# Mutating a nanobody against a DUF956 family protein

The target is a DUF956 family protein from Lacticaseibacillus.

Target sequence: MVESLNKTVEYAIKVNSMITPNDPKPGVMALGDNGLEYRANNGVGFIQVPWANITLIRAQIMGKKHVRGFFVDLDDGRSLNFVASDAIPALRVMRDHLGSDKLVRTKTIGRTVAKWWHNKFGKKTEA

Starting nanobody, numbered sequentially rather than by an antibody scheme: QVQLQESGGGLVQAGGSLRLSCAASGNTSITSSVGWYRQAPGKEREFVAAIVRRGRTLYADSVKGRFTISRDNAKNTVYLQMNSLKPEDTAVYYCASLNSGYWGQGTQVTVSS

The two are predicted to dock like this:
């Protein structure tokens, strides 16, 4: 039995937890007064994160206006990744609790991935 | 001590309807957040529908347009109205709190062709 984090659930969204990238775990994330709670649909796996333990939410942007999902960066250095098809309303709820300075877009990650790819393949080609 | 109790399951012909109920017992308000899940034999449990604060709802794509979740605060009960039932909807249906470990014991829904 898991102690409840939220007394009030303000929004719920279908997500896949990407903690195991080759085995995404479908579940529901509840956003509430004290934090976010993810429950896997199959009943195995439950993640509770108080708002106070979140240092940053990094939204993964695809194209001009499609949000693929987001990373939840924790104050202990861990990062949780969730994929969702309808993340914008959930991100707004998170912004309302965390402040806009803790929500960032991942456009730089796209350029960072492109630079990483170039450096990785350039080094192997040059060797 | 909190218990969730499902009711309203049964046998129904394809195309028919059933209404499931999820009632909380004890000193608990069910006005918070409730989800319905289902599990067919040999399959993983899957999400069906949820209702949260202010009457906001969430549905699995497979049931959208056919199922409606609602809440009666006076009766401390959440309902799942299931219309246009298909044999693929055959499963044990569970209600659960979205933010805790409380689950109902399940109610069987069987849809015959």
């Amino acid at each position: 039995m898991v102690e409840s984090l939220n007394k009030t659930v303000e929004y719920a969204i279908k997500v896949n937890s990407m903690i195991t990238p080759n085995d995404p775990k479908p579940g529901v994330m509840a956003l509430g007064d004290n934090g976010l709670e993810y429950r896997a649909n199959n009943g195995v796996g439950f993640i509770q994160v108080p708002w106070a333990n979140i240092t940053l939410i990094r939204a993964q942007i695809m194209g001009k206006k499609h949000v693929r999902g987001f990373f939840v960066d924790l104050d202990d250095g861990r990062s949780l990744n969730f994929v969702a098809s309808d993340a914008i309303p959930a991100l707004r709820v998170m912004r309302d609790h965390l402040g806009s300075d803790k929500l960032v877009r991942t456009k730089t990650i796209g350029r960072t991935v492109a630079k990483w790819w170039h450096n990785k393949f350039g080094k192997k080609t040059e060797a | 001590q909190v218990q969730l109790q499902e009711s309203g399951g049964g046998l129904v012909q394809a195309g028919g309807s059933l209404r499931l109920s999820c009632a909380a017992s004890g000193n608990t308000s069910i006005t918070s957040s409730v989800g319905w899940y289902r599990q067919a034999p040999g399959k993983e449990r899957e999400f069906v529908a949820a209702i949260v604060r202010r009457g906001r709802t969430l549905y699995a794509d497979s049931v959208k347009g056919r199922f409606t979740i609602s809440r009666d605060n006076a009766k401390n009960t959440v309902y799942l109205q299931m219309n246009s039932l298909k044999p693929e909807d055959t499963a044990v249906y569970y209600c659960a709190s979205l933010n805790s470990g409380y689950w109902g014991q399940g109610t069987q829904v069987t849809v015959s062709s």

Every structure here, and every verdict on whether a mutation strengthens, weakens or maintains binding, comes from computation rather than measurement.

## L58Q

What happens when glutamine replaces leucine in the binder's CDR2?

L58Q brings a large predicted loss against the starting design, which remains the reference for comparison. L58 rests against target strand residues A12, I13 and K14. Glutamine probably suits this site poorly because its polar amide needs hydrogen-bond partners when shielded from water. The mutant cannot be placed reliably on the target, so its contacts are unknown.

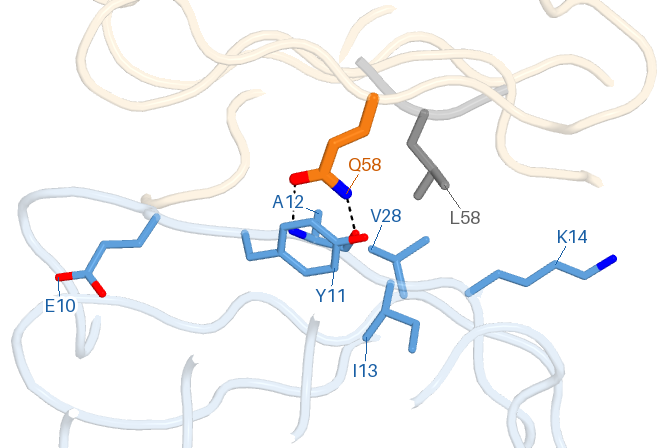
L58Q is shown beside target A12, I13 and K14, with the old side chain gray, the new one orange and target residues blue. Here and below, any dashes link polar atoms that lie close in one sampled model; the text follows the consensus of the predictions, so the two can differ.

## S32E and N99H

How does the binder fare with glutamate in CDR1 and histidine in CDR3?

Predicted affinity falls with S32E and N99H, and neither is kept. S32 only grazes target K7, and E32 finds no lasting partner. H99 retains the backbone hydrogen bond to target S4 but loses the contact N99 makes with target V9. The ring may fit less well, though either mutation could be responsible.

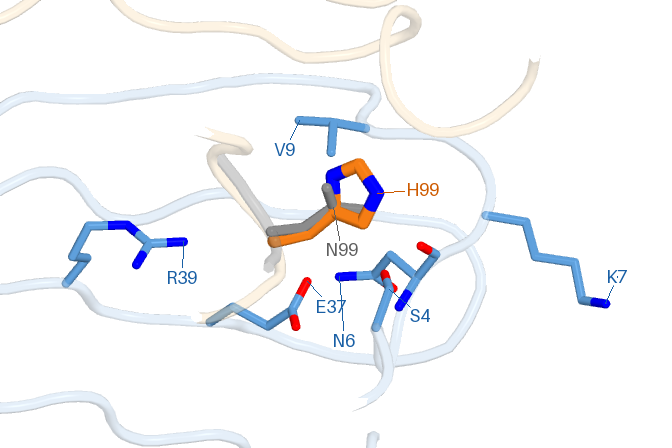
N99H is shown among target S4, N6, V9 and E37.

## L58I

Does it matter which of two isomers occupies binder position 58?

It does: L58I gives a predicted loss, so leucine stays. Where leucine reaches target A12, I13 and K14, isoleucine meets only A12. Both are hydrophobic, but isoleucine branches closer to the backbone, which suggests that shape counts in this setting.

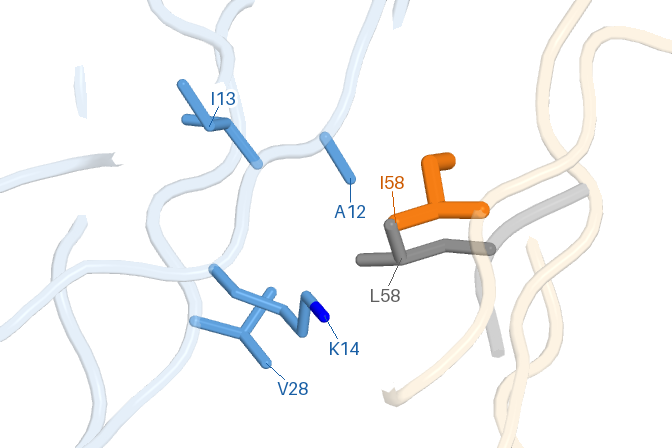
L58I appears with target A12, I13, K14 and V28.

## S33T and V52S

What follows from adding a methyl group in CDR1 while making a CDR2 side chain smaller and polar?

S33T with V52S causes a large predicted loss and is dropped. In the reference, both positions lie against target V9; the new design has no dependable bound structure. Removing valine's hydrophobic cover from V9 is a plausible cause, but crowding by threonine could also contribute.

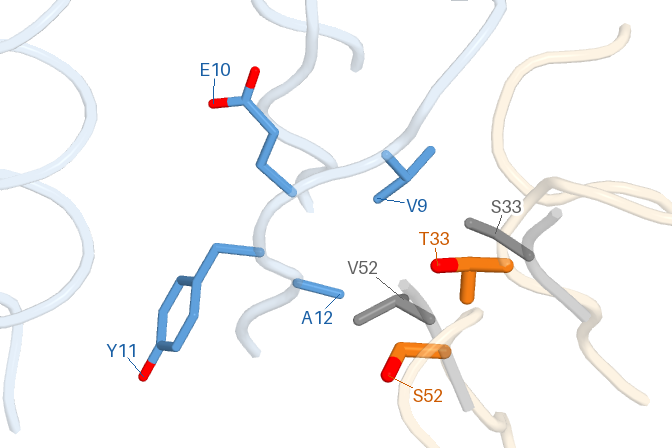
V52S and S33T are drawn near target V9 through A12.

## G101P and Y102E

How do proline and glutamate behave at the end of CDR3?

G101P and Y102E yield a predicted gain, and this design becomes the reference. G101 merely brushes target V2 and R39, whereas P101 settles against target V2 and F46. Position 102 trades contact with target M1 for a backbone hydrogen bond to R39, which binder W103 now also touches. Proline plausibly supplies hydrophobic surface and steadies the loop, although the two mutations' effects cannot be separated here.

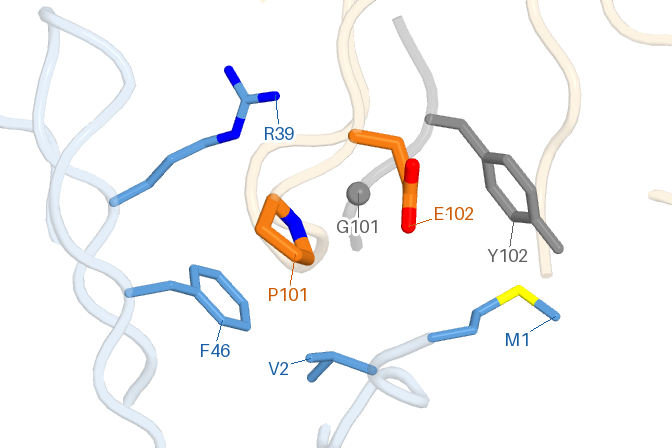
G101P and Y102E are shown with target M1, V2, R39 and F46.

## R53N and R56Q

What if two CDR2 arginines become shorter, neutral amides?

With R53N and R56Q, predicted affinity rises, and both join the reference. R53 touches target T8 and E10 and pairs backbone to backbone with V9. N53 lies against T8 and V9, bonding to the V9 backbone through its side chain. Q56 keeps arginine's contact with target Y11 and adds a hydrogen bond to the target's A12 backbone.

Nearby, binder V52 gains contact with A12, and binder R54 with E10. Amides may suit the free backbone groups along this stretch, but the credit belongs to the pair.

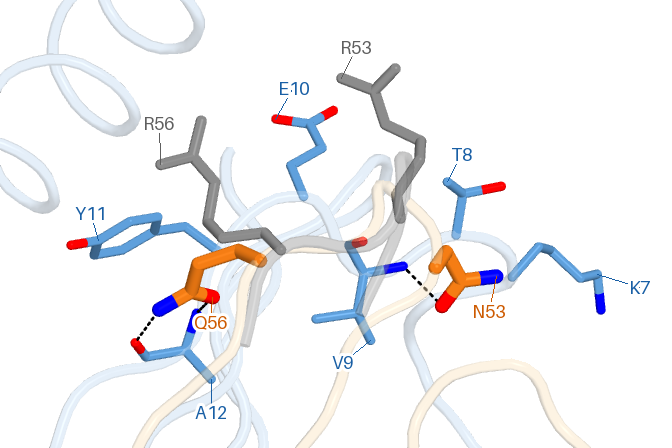
R53N and R56Q appear alongside target K7 through A12.

## L58T and P101F

What comes of a smaller residue in CDR2 and an aromatic one in CDR3?

The result of L58T with P101F is a predicted loss, leaving the reference in place. T58 holds target A12 but loses I13 and K14. F101 leans on target R39 instead of V2 and F46. R39, in turn, loses its hydrogen bonds to the backbones of binder S100 and E102 and its contact with binder W103. Either disturbed patch could explain the decline.

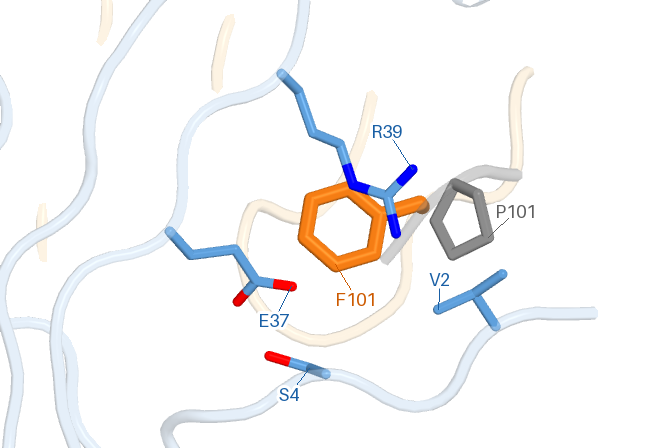
P101F is shown near target V2 and R39, with the old binder laid onto the new pose.

## L58R and N99G

How does a positive charge in CDR2 combine with glycine in CDR3?

Predicted affinity falls steeply with L58R and N99G, so both are discarded. No trustworthy complex emerges to show why. Arginine would put a charge where leucine meets target A12, I13 and the positive K14. Glycine removes the side chain that, in this reference, touches target S4 and bonds to the backbone of target N6. Both could be costly.

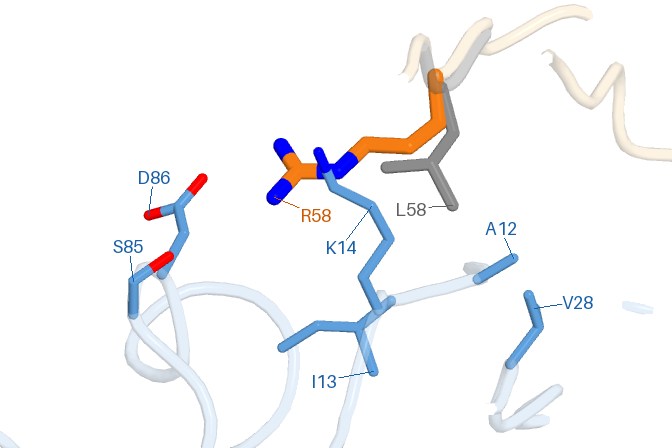
L58R is shown near target A12, I13 and K14, with the variant laid onto the earlier design's pose.

## Q56M

What does methionine do in place of this CDR2 glutamine?

Q56M leaves predicted affinity about level, and Q56 stays. Methionine lies against target Y11 and A12 but gives up the hydrogen bond to the A12 backbone, and binder V52 loses touch with A12. New hydrophobic contact may roughly repay those losses.

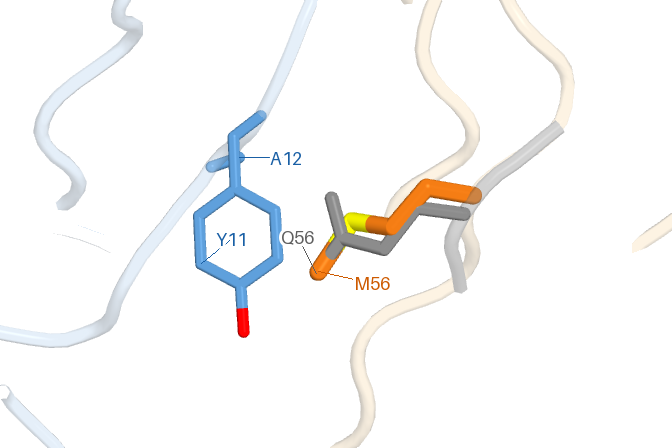
Q56M is drawn beside target Y11 and A12.

## S33G and L58I

How does isoleucine at binder position 58 fare alongside glycine in CDR1?

S33G with L58I makes little predicted difference and is not adopted. G33 keeps only a trace of serine's contact with target V9, and binder N53 loses its side-chain bond to the V9 backbone. I58 reaches target A12 and I13 but not K14, while binder Q1 picks up target M1. Since L58I alone gives a predicted loss in the starting design, its cost seems to depend on the surrounding sequence.

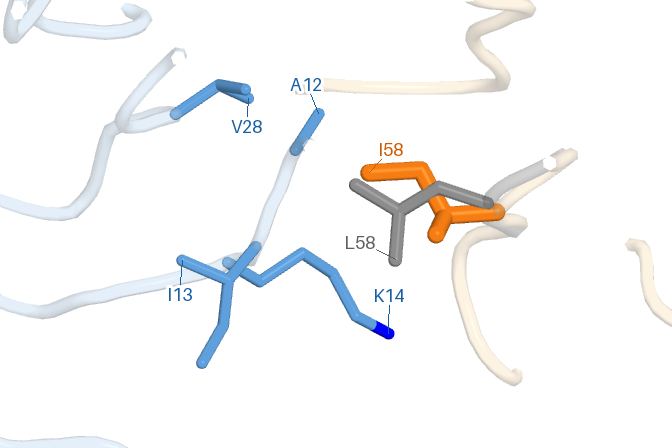
L58I is shown facing target A12, I13, K14 and V28.

## R54K and Y59R

What is the effect of placing lysine and arginine at these CDR2 positions?

Predicted binding holds steady with R54K and Y59R, and the reference stands. K54 still touches target E10 without arginine's salt bridge, and adds contact with target T8 and a backbone pairing with V9. R59 preserves the hydrogen bond to target K14, presumably because it uses the binder's backbone and needs no tyrosine ring.

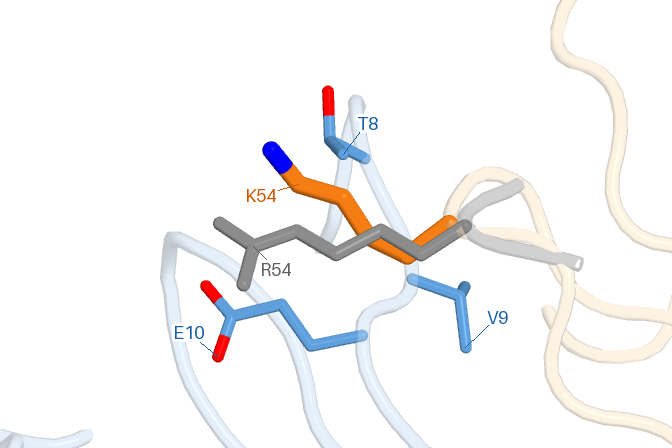
R54K appears next to target T8, V9 and E10.

## R54H

And if binder position 54 carries histidine instead?

R54H is about neutral for predicted affinity, so R54 remains. Histidine sits against target T8 and E10 with no salt bridge, and binder Q1 gains contact with target M1. Together with the lysine design, this suggests that the charge pair adds little, perhaps because water competes for both partners.

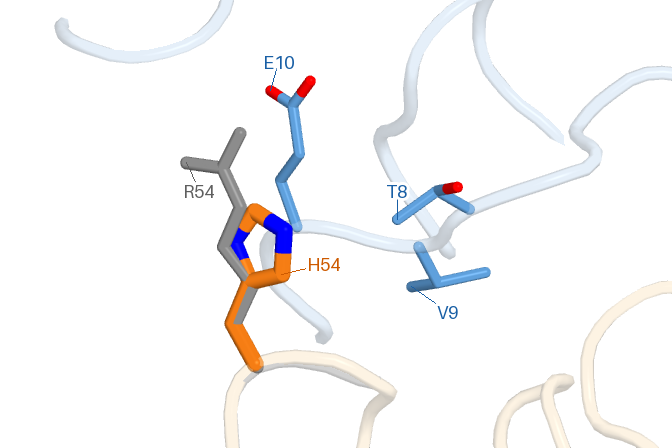
R54H is drawn with target T8, V9 and E10.

## N99T

What happens when threonine replaces the CDR3 asparagine?

N99T produces a predicted gain and enters the reference. The backbone hydrogen bond to target S4 survives. Asparagine's bond to the backbone of target N6 goes, but threonine's hydroxyl bonds to S4, and the residue now rests against target E37. This mutation alone accounts for the gain, probably because one compact side chain engages both the target's N-terminal loop and a strand.

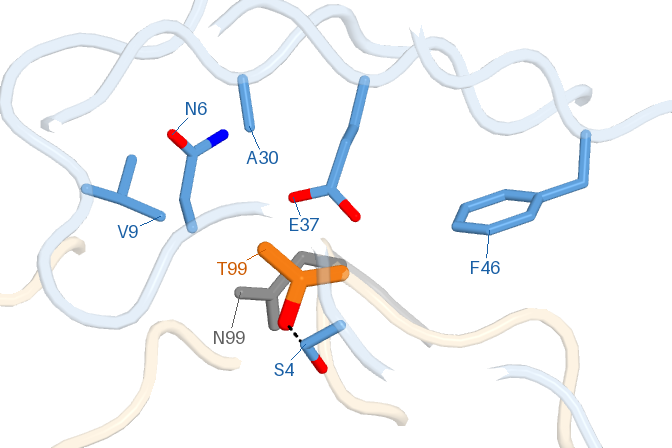
N99T is shown among target S4, N6, V9 and E37.

## S33A and V52T

What if CDR1 gives up a hydroxyl group and CDR2 acquires one?

S33A and V52T bring no clear predicted change and are not carried forward. A33 still meets target V9. T52 keeps valine's contacts with target V9 and A12 and adds Y11. Unlike serine, threonine preserves valine's branched shape, which may explain the contrast with the V52S design, although the partner mutation and the reference also differ.

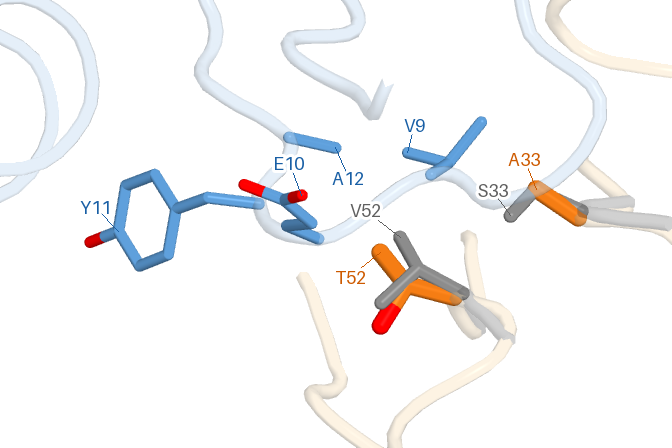
V52T and S33A appear beside target V9, Y11 and A12.

## S33I

How does a branched hydrophobic residue do at this CDR1 position?

Predicted affinity falls with S33I, and serine is retained. Isoleucine touches target V9 as serine does, but contacts shift elsewhere. Binder F47, V52 and N53 lose target K14, A12 and T8, respectively, while binder R45, F47 and Q56 gain contact with target N42, N41 and A12. The branched side chain may nudge the binder into a less favorable seat.

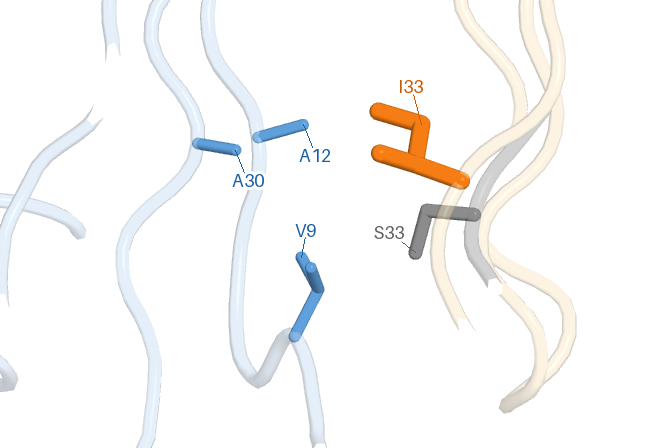
S33I is shown near target V9, A12 and A30.

## N53D and E102Y

What results from an acid in CDR2 and the return of tyrosine to CDR3?

N53D with E102Y roughly matches the reference in predicted affinity and does not replace it. D53 keeps target T8 and the hydrogen bonds to the target's V9 backbone, though it no longer nestles against V9. Y102 retains the backbone bond to target R39 and adds a bond to the backbone of target V2. Glutamate thus seems dispensable, hinting that proline matters more in the earlier G101P and Y102E pair.

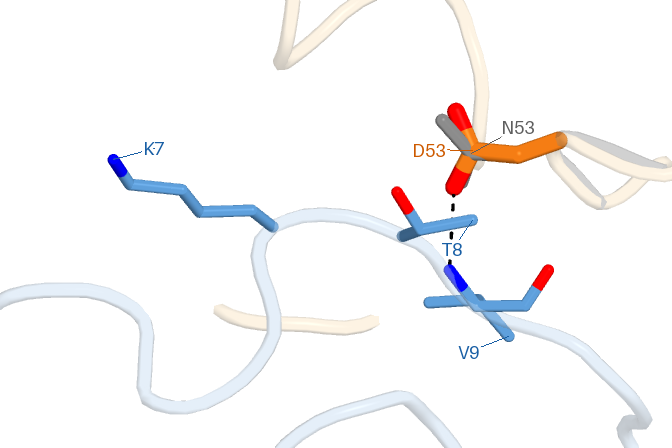
N53D is drawn beside target K7, T8 and V9.

## S33H

What does a histidine ring do at binder position 33?

S33H leaves predicted binding essentially unchanged, so the reference keeps serine. Contact with target V9 persists, while binder V52 loses target A12. Size alone therefore seems not to explain the isoleucine result; a flat ring may find room where a side chain branched near the backbone cannot.

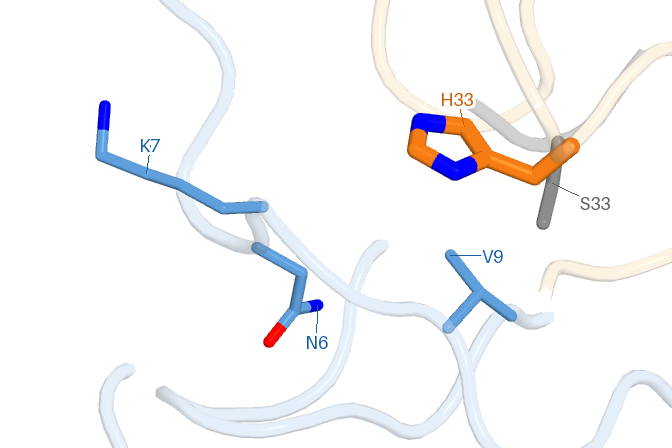
S33H appears with target N6, K7 and V9.

## L98F and S100I

How does CDR3 respond to two larger hydrophobic side chains?

A predicted loss follows L98F and S100I, and neither is kept. F98 adds target V9 to leucine's contact with V28. However, I100 only skims target S4 and R39, losing serine's backbone bond to R39. Binder T99 loses its side-chain bond to S4 and its contact with target E37, and binder V52 loses target A12. Bulk from either mutation may displace the loop.

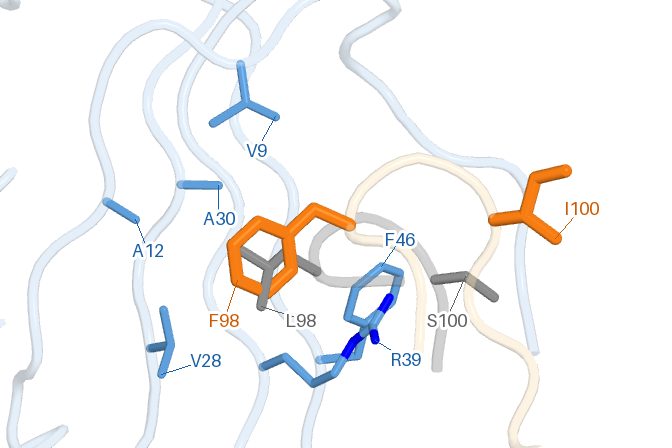
L98F and S100I are shown among target V9, V28, R39 and F46.

## The final design and what the target favors

The best design combines R53N, R56Q, N99T, G101P and Y102E. It shows a large predicted gain over the start, and its interface is modelled with confidence.

Final sequence: QVQLQESGGGLVQAGGSLRLSCAASGNTSITSSVGWYRQAPGKEREFVAAIVNRGQTLYADSVKGRFTISRDNAKNTVYLQMNSLKPEDTAVYYCASLTSPEWGQGTQVTVSS

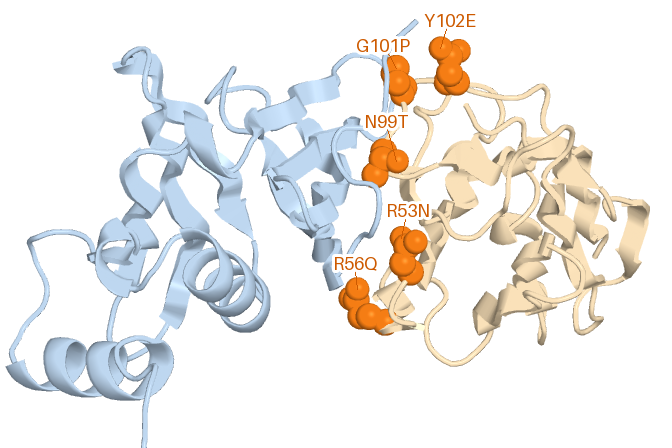
The whole final complex is shown with the target pale blue, the binder pale orange and side chains that differ from the start as orange spheres.

The predictions favor a CDR2 that follows target T8 through K14 closely. Leucine is the preferred residue at binder position 58, with valine or similarly shaped threonine at 52. Side chains that bond to the target's backbone suit 53 and 56, although methionine also serves at 56. Positions 54 and 59 tolerate the substitutions tried.

In CDR3, the predictions favor threonine at 99 against target S4 and E37, proline at 101 against target V2 and F46, and a loop whose backbone at 97, 100 and 102 bonds to target R39. The framework adds contacts whose importance is untested, including binder Y37 with target N41, binder F47 with target K14 and V28, and a salt bridge from binder D61 to K14.

The predictions discourage polar or charged residues at binder position 58 and isoleucine at 33. On the evidence of paired mutations only, they also disfavor S33T with V52S, histidine or glycine at 99, and extra bulk at 98, 100 and 101. Overall, they favor side chains that fit closely while leaving neighboring hydrogen bonds intact.